Mutating a nanobody against a FeoA-like domain

The target is the ferrous iron transporter FeoA-like domain-containing protein from Fusibacter.

Target sequence: MALTNAVIGKHVVLNTINGSDKLKRKLRDMGLTDGVRFMPVLKTRNGPMVVEIRGTRLAISDQIAAMLDVTPASV

Starting nanobody, numbered sequentially along the chain: QVQLVESGGGSVQAGGSLRLSCAASGSTLDNYLVGWFRQAPGKEREGVAALLIEDEIAYYADSVKGRFTVSLDNAKNTVYLQMNSLKPEDTALYYCAADPGAGLSSFLGGKLRYWGQGTQVTVSA

Modelled complex:
Amino acid sequence: MALTNAVIGKHVVLNTINGSDKLKRKLRDMGLTDGVRFMPVLKTRNGPMVVEIRGTRLAISDQIAAMLDVTPASV
Amino acid sequence: QVQLVESGGGSVQAGGSLRLSCAASGSTLDNYLVGWFRQAPGKEREGVAALLIEDEIAYYADSVKGRFTVSLDNAKNTVYLQMNSLKPEDTALYYCAADPGAGLSSFLGGKLRYWGQGTQVTVSA
């Protein structure tokens, strides 16, 4: 499912990034690699989604969040 | 050539808030990474937050997550660092730095092209 549909506060696993090769490289450099376990922690109205990955946080646009295909993670 | 001027530093009690400004001149920041660094006496300089302006991606280090927010005012060509829930450990000289086309690895390595002179933040217990 797209990250935009994920439950805030529940961990997910990244399946794939549906974007340009340049954007994929940038996101992977920030820790969004295939199979990474991470959690959407905040979504503001008309603002970015915030995700937490291994203790750091990224704020990403709705466009980028829609490009991230994820599955719910166990525990 | 880009010039960066930080402002907004000062003294505040723990739990307080400050907003730092990084005013850029000489170029727009459209394709820049703008990063905030801090250095306390006797410690190495560390990157705390970065904004990849073209991609609208912000990064926050573990030490400041949930407390700091980076943003851009395009009309003023200025990047802000909003610092909330400040702790004595946040006491440092804060720098902004910028680099066209830089990525997170350049930011984490402290290898950015343009640097401001810094603004002092002091958080008392």
């Amino acid at each position: 499912m797209a990250l935009t549909n994920a439950v805030i506060g529940k961990h997910v696993v990244l399946n794939t990034i549906n974007g340009s090769d340049k954007l994929k490289r940038k996101l992977r450099d920030m820790g969004l690699t295939d199979g990474v376990r991470f959690m959407p922690v905040l979504k503001t109205r008309n603002g970015p989604m915030v995700v937490e990955i291994r203790g750091t946080r990224l704020a990403i646009s709705d466009q980028i969040a829609a490009m991230l295909d994820v599955t719910p993670a166990s525990v | 050539q880009v010039q960066l001027v930080e402002s907004g530093g000062g003294s505040v009690q723990a739990g307080g808030s400050l907003r730092l400004s990084c005013a850029a001149s000489g170029s727009t920041l459209d394709n820049y990474l703008v990063g905030w660094f801090r250095q306390a006496p006797g410690k190495e300089r560390e990157g705390v937050a970065a904004l990849l302006i073209e991609d609208e991606i912000a990064y926050y280090a573990d030490s400041v997550k949930g407390r700091f927010t980076v943003s851009l005012d395009n009309a003023k060509n200025t990047v802000y660092l909003q610092m909330n829930s400040l702790k004595p450990e946040d006491t440092a000289l804060y720098y902004c730095a910028a680099d066209p086309g830089a990525g997170l690895s350049s930011f984490l390595g402290g290898k950015l092209r343009y640097w401001g002179q810094g603004t002092q933040v002091t958080v008392s217990a």

Every structure and outcome here is a computer prediction, and none was measured in a laboratory.

Trial 1. What does Asp55Ile + Ile57Leu + Leu104Pro do to the starting design? In the binder's CDR2, Asp55 forms a salt bridge with target Lys26, while Ile57 touches target Met30, Ile60 and Ile64. Leu104, in CDR3, also meets that methionine. Result: The variant is predicted to bind far more weakly, and the model cannot place it reliably. Proline may distort CDR3, but the three effects cannot be separated.

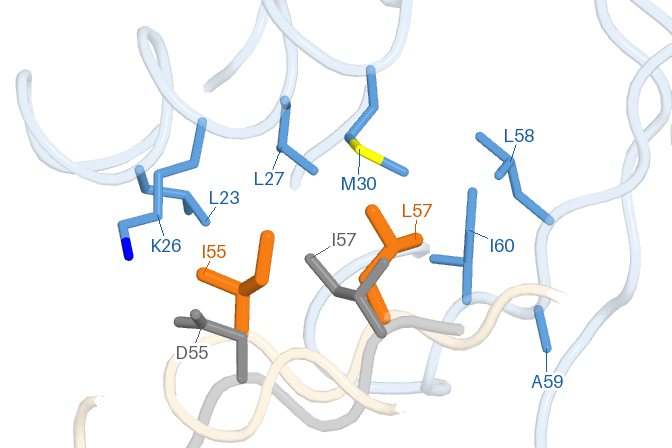
Ile57Leu and Asp55Ile near target Lys26, Met30 and Ile60, with old side chains gray, new ones orange and target residues blue. In every panel, a dashed line is a polar contact in that particular model; the text follows the consensus of the predictions, so the two can differ.

Trial 2. How does Ile57Leu + Tyr59Trp fare? Binder Ile57 fills the same hydrophobic patch, and Tyr59, also in CDR2, lies against target strand residues Thr56 and Leu58. Result: Binding is much less likely, by the model, and no dependable pose emerges. Leucine branches differently and tryptophan is bulkier, so either could spoil a close fit.

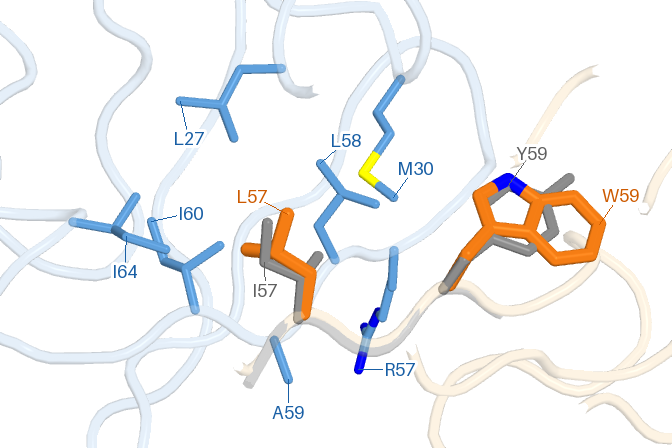
Ile57Leu and Tyr59Trp, overlaid on the earlier pose, near target Met30, Leu58 and Ile60.

Trial 3. What about Asp55Phe alone, which gives up the salt bridge to target Lys26? Result: This variant is predicted to bind more tightly and becomes the working design. Phe55 rests against Lys22, Leu23 and Lys26 of the target helix. Binder Leu52 now reaches target Lys26, Ile57 reaches target Leu27, and Gly101 makes a backbone hydrogen bond to that lysine, although binder Lys65 stops packing against target Glu52. Lysine has a long hydrocarbon stem, and covering two such stems and a leucine probably outweighs an exposed charge pair.

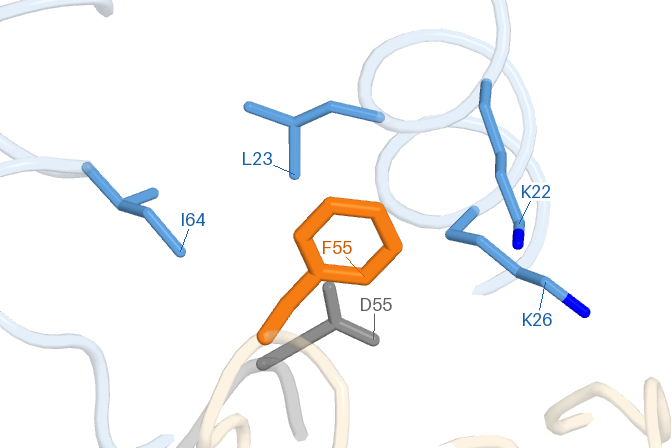
Asp55Phe beside target Lys22, Leu23 and Lys26.

Trial 4. What follows from Leu52Met + Glu54Asp, both in CDR2? Leu52 contacts target Lys26 and Met30, and Glu54 has a salt bridge with target Lys22. Result: The pair is predicted to be strongly deleterious, leaving the binder's placement uncertain. Aspartate may be too short for the bridge, or methionine may fit poorly.

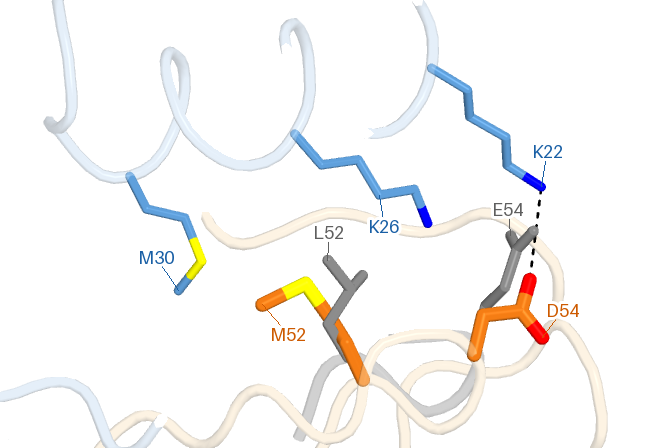
Leu52Met and Glu54Asp with target Lys22, Lys26 and Met30.

Trial 5. Does Tyr59Phe + Leu104Met matter? Tyr59 covers target Thr56 and Leu58. Leu104 touches target Asp29 and Met30, with a backbone hydrogen bond to the former. Result: The model makes binding more likely, and both mutations join the working design. Phe59 and Met104 touch the same neighbours as before, though that hydrogen bond is absent. Shedding a hydroxyl or gaining flexibility might improve the fit, but the contacts show no clear cause.

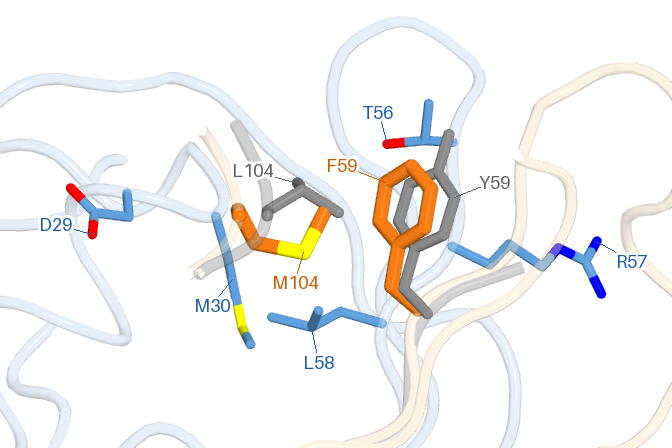
Tyr59Phe and Leu104Met near target Asp29, Met30, Thr56 and Leu58.

Trial 6. Where does Glu54Tyr + Ala58Glu + Phe59Thr lead? Glu54 pairs with target Lys22, Ala58 in CDR2 bonds backbone to backbone with target Ala59, and Phe59 covers target Thr56 and Leu58. Result: Far weaker binding is predicted, with no trustworthy complex. Losing both a salt bridge and a ring could explain it, as could a new charge beside the paired backbones.

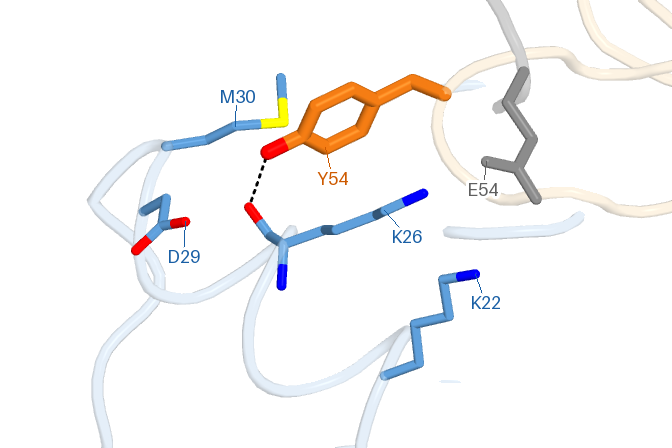
Glu54Tyr with target Lys22 and Lys26.

Trial 7. And Leu52Met + Ala58Val? Leu52 sits against target Lys26 and Met30, while Ala58 holds the backbone of target Ala59. Result: By the model, this variant is much less likely to bind, and its pose is unresolved. Met52 also appeared in trial 4, making it a suspect, though valine might crowd the strand pairing.

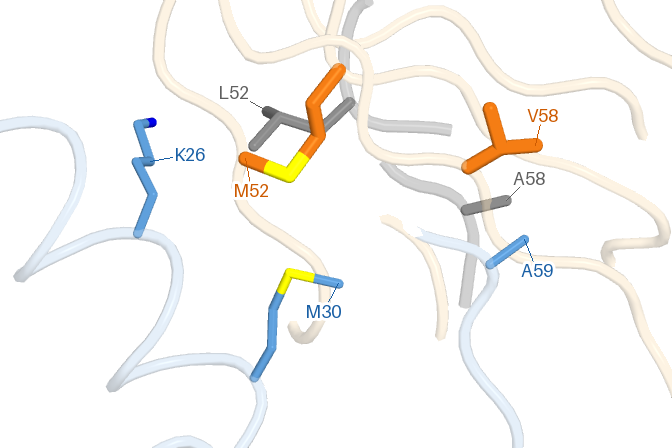
Leu52Met and Ala58Val near target Lys26, Met30 and Ala59.

Trial 8. What comes of Leu52Val + Ile57Trp + Ala102Glu? Leu52 meets target Lys26 and Met30, and Ile57 nestles among target Leu27, Met30, Leu58, Ile60 and Ile64. Ala102, in CDR3, has a backbone hydrogen bond to target Lys26. Result: The combination is predicted to be severely deleterious and yields no reliable pose. Tryptophan may overfill the pocket, although it is not tested alone.

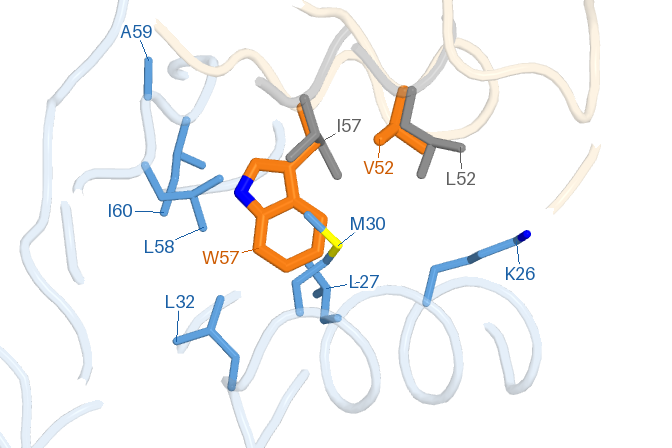
Ile57Trp and Leu52Val among target Lys26, Leu27, Met30 and Ile60.

Trial 9. How does the target respond to Phe55His + Ile57Phe? Phe55 lies on target Lys22, Leu23 and Lys26, and Ile57 occupies the neighbouring pocket. Result: Predicted binding is much weaker, and the model settles on no firm placement. Histidine is more polar than the ring it replaces, while phenylalanine may be too broad for the pocket.

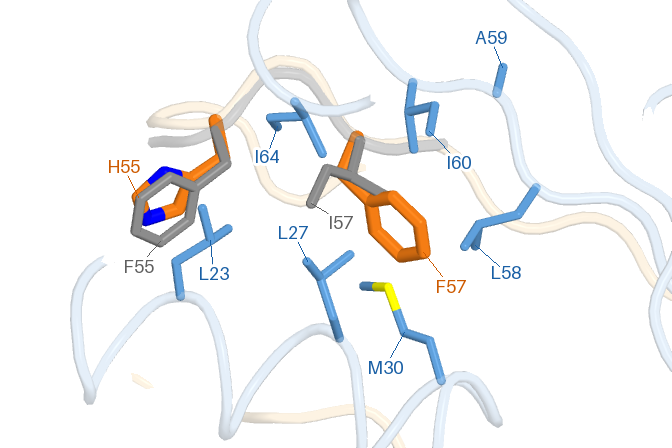
Ile57Phe and Phe55His, overlaid on the earlier pose, near target Leu23, Leu27 and Met30.

Trial 10. What happens with Ile57Leu + Ala102Asp? Ile57 sits in the pocket between target helix and strand, and Ala102 bonds through the backbone to target Lys26. Result: Binding becomes far less likely in the model, with no convincing pose. Leu57 has now accompanied three large losses, suggesting that shape matters as well as hydrophobicity, though Asp102 may contribute.

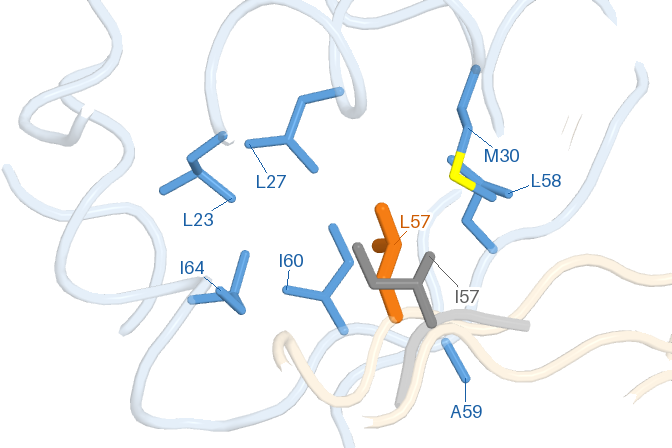
Ile57Leu among target Leu27, Met30, Ile60 and Ile64.

Trial 11. What is the effect of Glu54Trp + Phe55Gln + Ala102Lys? Glu54 bridges to target Lys22, Phe55 covers target Lys22, Leu23 and Lys26, and Ala102 bonds to the last of these. Result: The prediction is strongly deleterious, and the complex is ill defined. Removing an acid and adding a base probably suits this lysine-rich helix poorly, and glutamine offers less nonpolar surface.

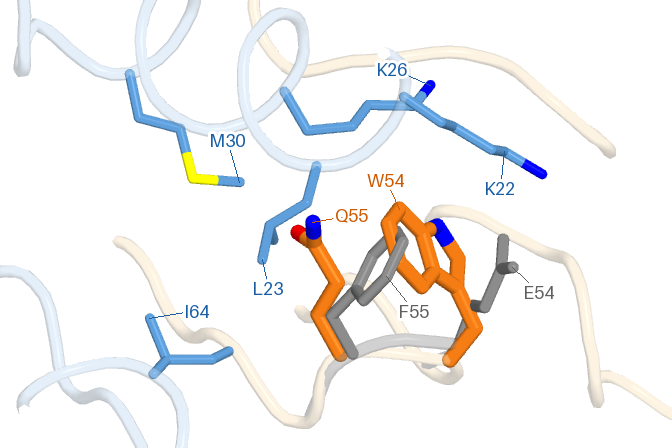
Glu54Trp and Phe55Gln, overlaid on the earlier pose, beside target Lys22, Leu23 and Lys26.

Trial 12. What do the rings of Leu52Trp + Ala102Tyr bring? Both original residues contact target Lys26, and Leu52 also touches target Met30. Result: The variant is expected to bind far more weakly and cannot be positioned with confidence. There may be too little room against the helix for one or both rings.

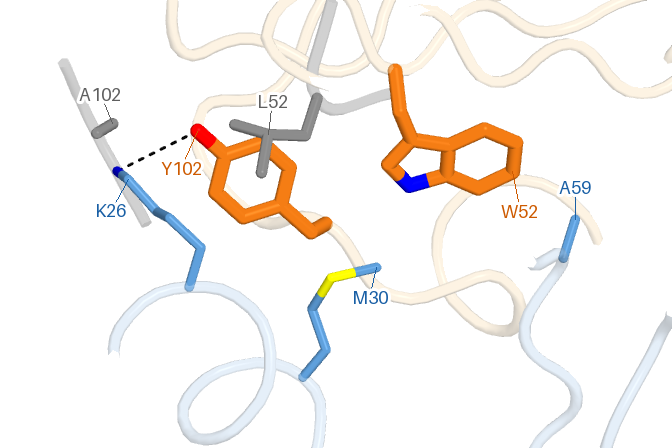
Leu52Trp and Ala102Tyr near target Lys26 and Met30.

Trial 13. How about Ile57Glu + Ala58Leu? Ile57 fills the hydrophobic pocket, and Ala58 pairs with the backbone of target Ala59. Result: The model finds binding much less likely and offers no credible pose. Burying a carboxylate among nonpolar residues is a plausible cause, though the larger Leu58 could also interfere.

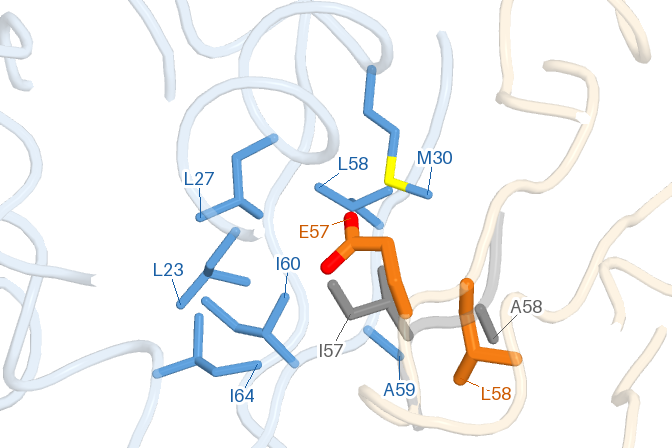
Ile57Glu and Ala58Leu, overlaid on the earlier pose, near target Leu27, Met30, Ala59 and Ile60.

Trial 14. What changes with Phe59Met + Gly101Leu? Phe59 spans target Thr56 and Leu58, and Gly101, in CDR3, makes a backbone hydrogen bond to target Lys26. Result: Weaker binding is predicted, so the working design remains that of trial 5. Met59 touches only target Leu58, and Leu101 has no lasting contact. Binder Asp62 and Lys65 lose their hold on target Gly55, Asp62 approaches the like-charged target Glu52, and Met104 stops packing against target Asp29. The flat ring may have helped seat the framework.

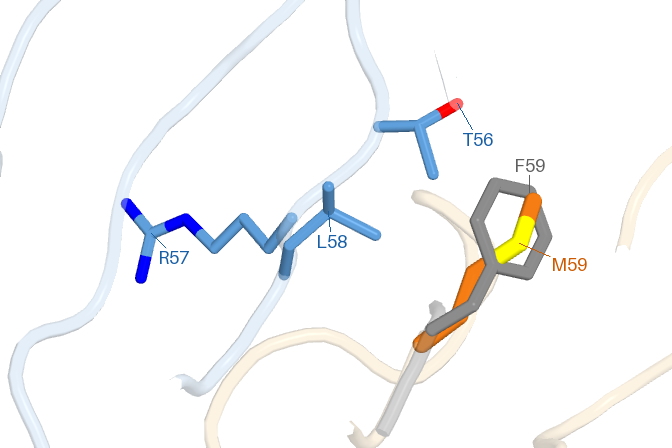
Phe59Met beside target Thr56, Arg57 and Leu58.

Trial 15. What does Gly101Leu + Gly103Asp do in CDR3? Gly101 bonds to target Lys26, while Gly103 only grazes target Lys26 and Asp29. Result: The pair is predicted to be beneficial and is carried forward. Leu101 again makes no stable contact, Asp103 sits near the like-charged target Asp29, and Ala102 loses its hydrogen bond to target Lys26. These contacts do not explain the gain, though replacing glycines might stiffen the loop. Leu101's presence here points toward Met59 as the trouble in trial 14.

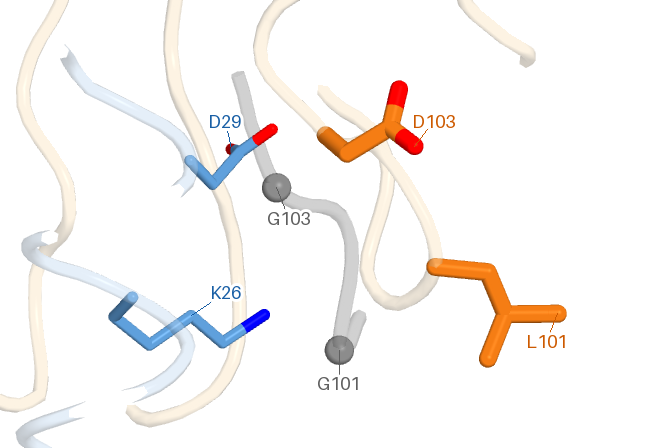
Gly103Asp and Gly101Leu near target Lys26 and Asp29.

Trial 16. What results from Thr28Asp + Leu52Val + Leu101Gly? Neither Thr28, in CDR1, nor Leu101 consistently touches the target, and Leu52 now meets only target Lys26. Result: Tighter binding is predicted, and all three mutations are kept. Val52 touches target Lys26 and Met30, and Ala102 regains its backbone bond to that lysine. Asp28 and Gly101 make no sustained contact. The smaller residues may let the loops settle closer, but none can be credited alone. Valine's presence also suggests that trial 8 suffered from its other mutations.

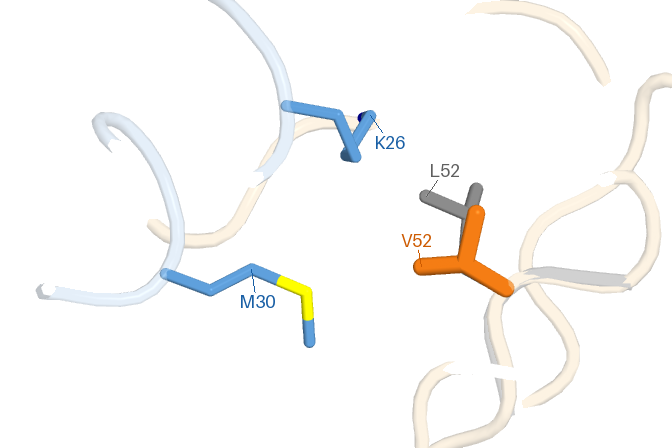
Leu52Val against target Lys26 and Met30.

The best design overall is that of trial 16, carrying Thr28Asp + Leu52Val + Asp55Phe + Tyr59Phe + Gly103Asp + Leu104Met. It is predicted to bind far more tightly than the start, with a confidently modelled interface.

Final sequence: QVQLVESGGGSVQAGGSLRLSCAASGSDLDNYLVGWFRQAPGKEREGVAALVIEFEIAFYADSVKGRFTVSLDNAKNTVYLQMNSLKPEDTALYYCAADPGADMSSFLGGKLRYWGQGTQVTVSA

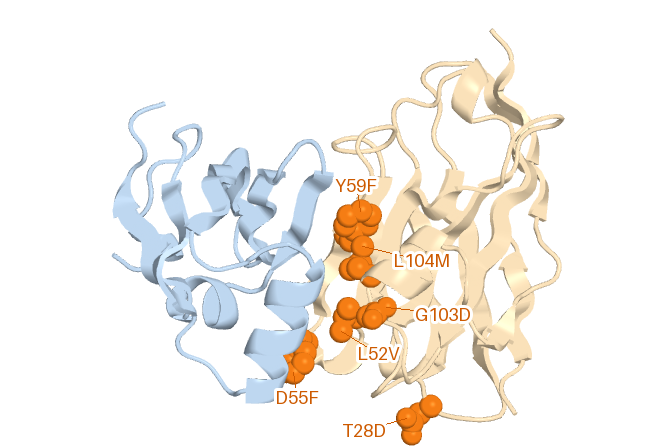
The final complex, with the target pale blue, the binder pale orange and side chains that differ from the start as orange spheres.

What does this target want from a binder? The predictions favor a closely fitted, hydrophobic CDR2: Ile57 in the pocket of target Leu27, Met30, Ile60 and Ile64, Phe55 across target Lys22, Leu23 and Lys26, and Phe59 over target Thr56 and Leu58. Only Phe55's benefit was isolated. Compact Val52 and flexible Met104 meet target Met30.

Polar contacts surround this core in the model. Binder Ala58 and Tyr60 pair with the backbone of target Ala59 and Arg57, while binder Glu54 and Lys65 form salt bridges with target Lys22 and Glu52, respectively. Binder Ala102 and Met104 make backbone hydrogen bonds to target Lys26 and Asp29.

The predictions argue against replacing binder Glu54, Ile57, Ala58 or Ala102, and against methionine or tryptophan at 52, polar replacements for Phe55, or removing the ring at 59. Each of these changes came with other mutations, so the warnings are provisional.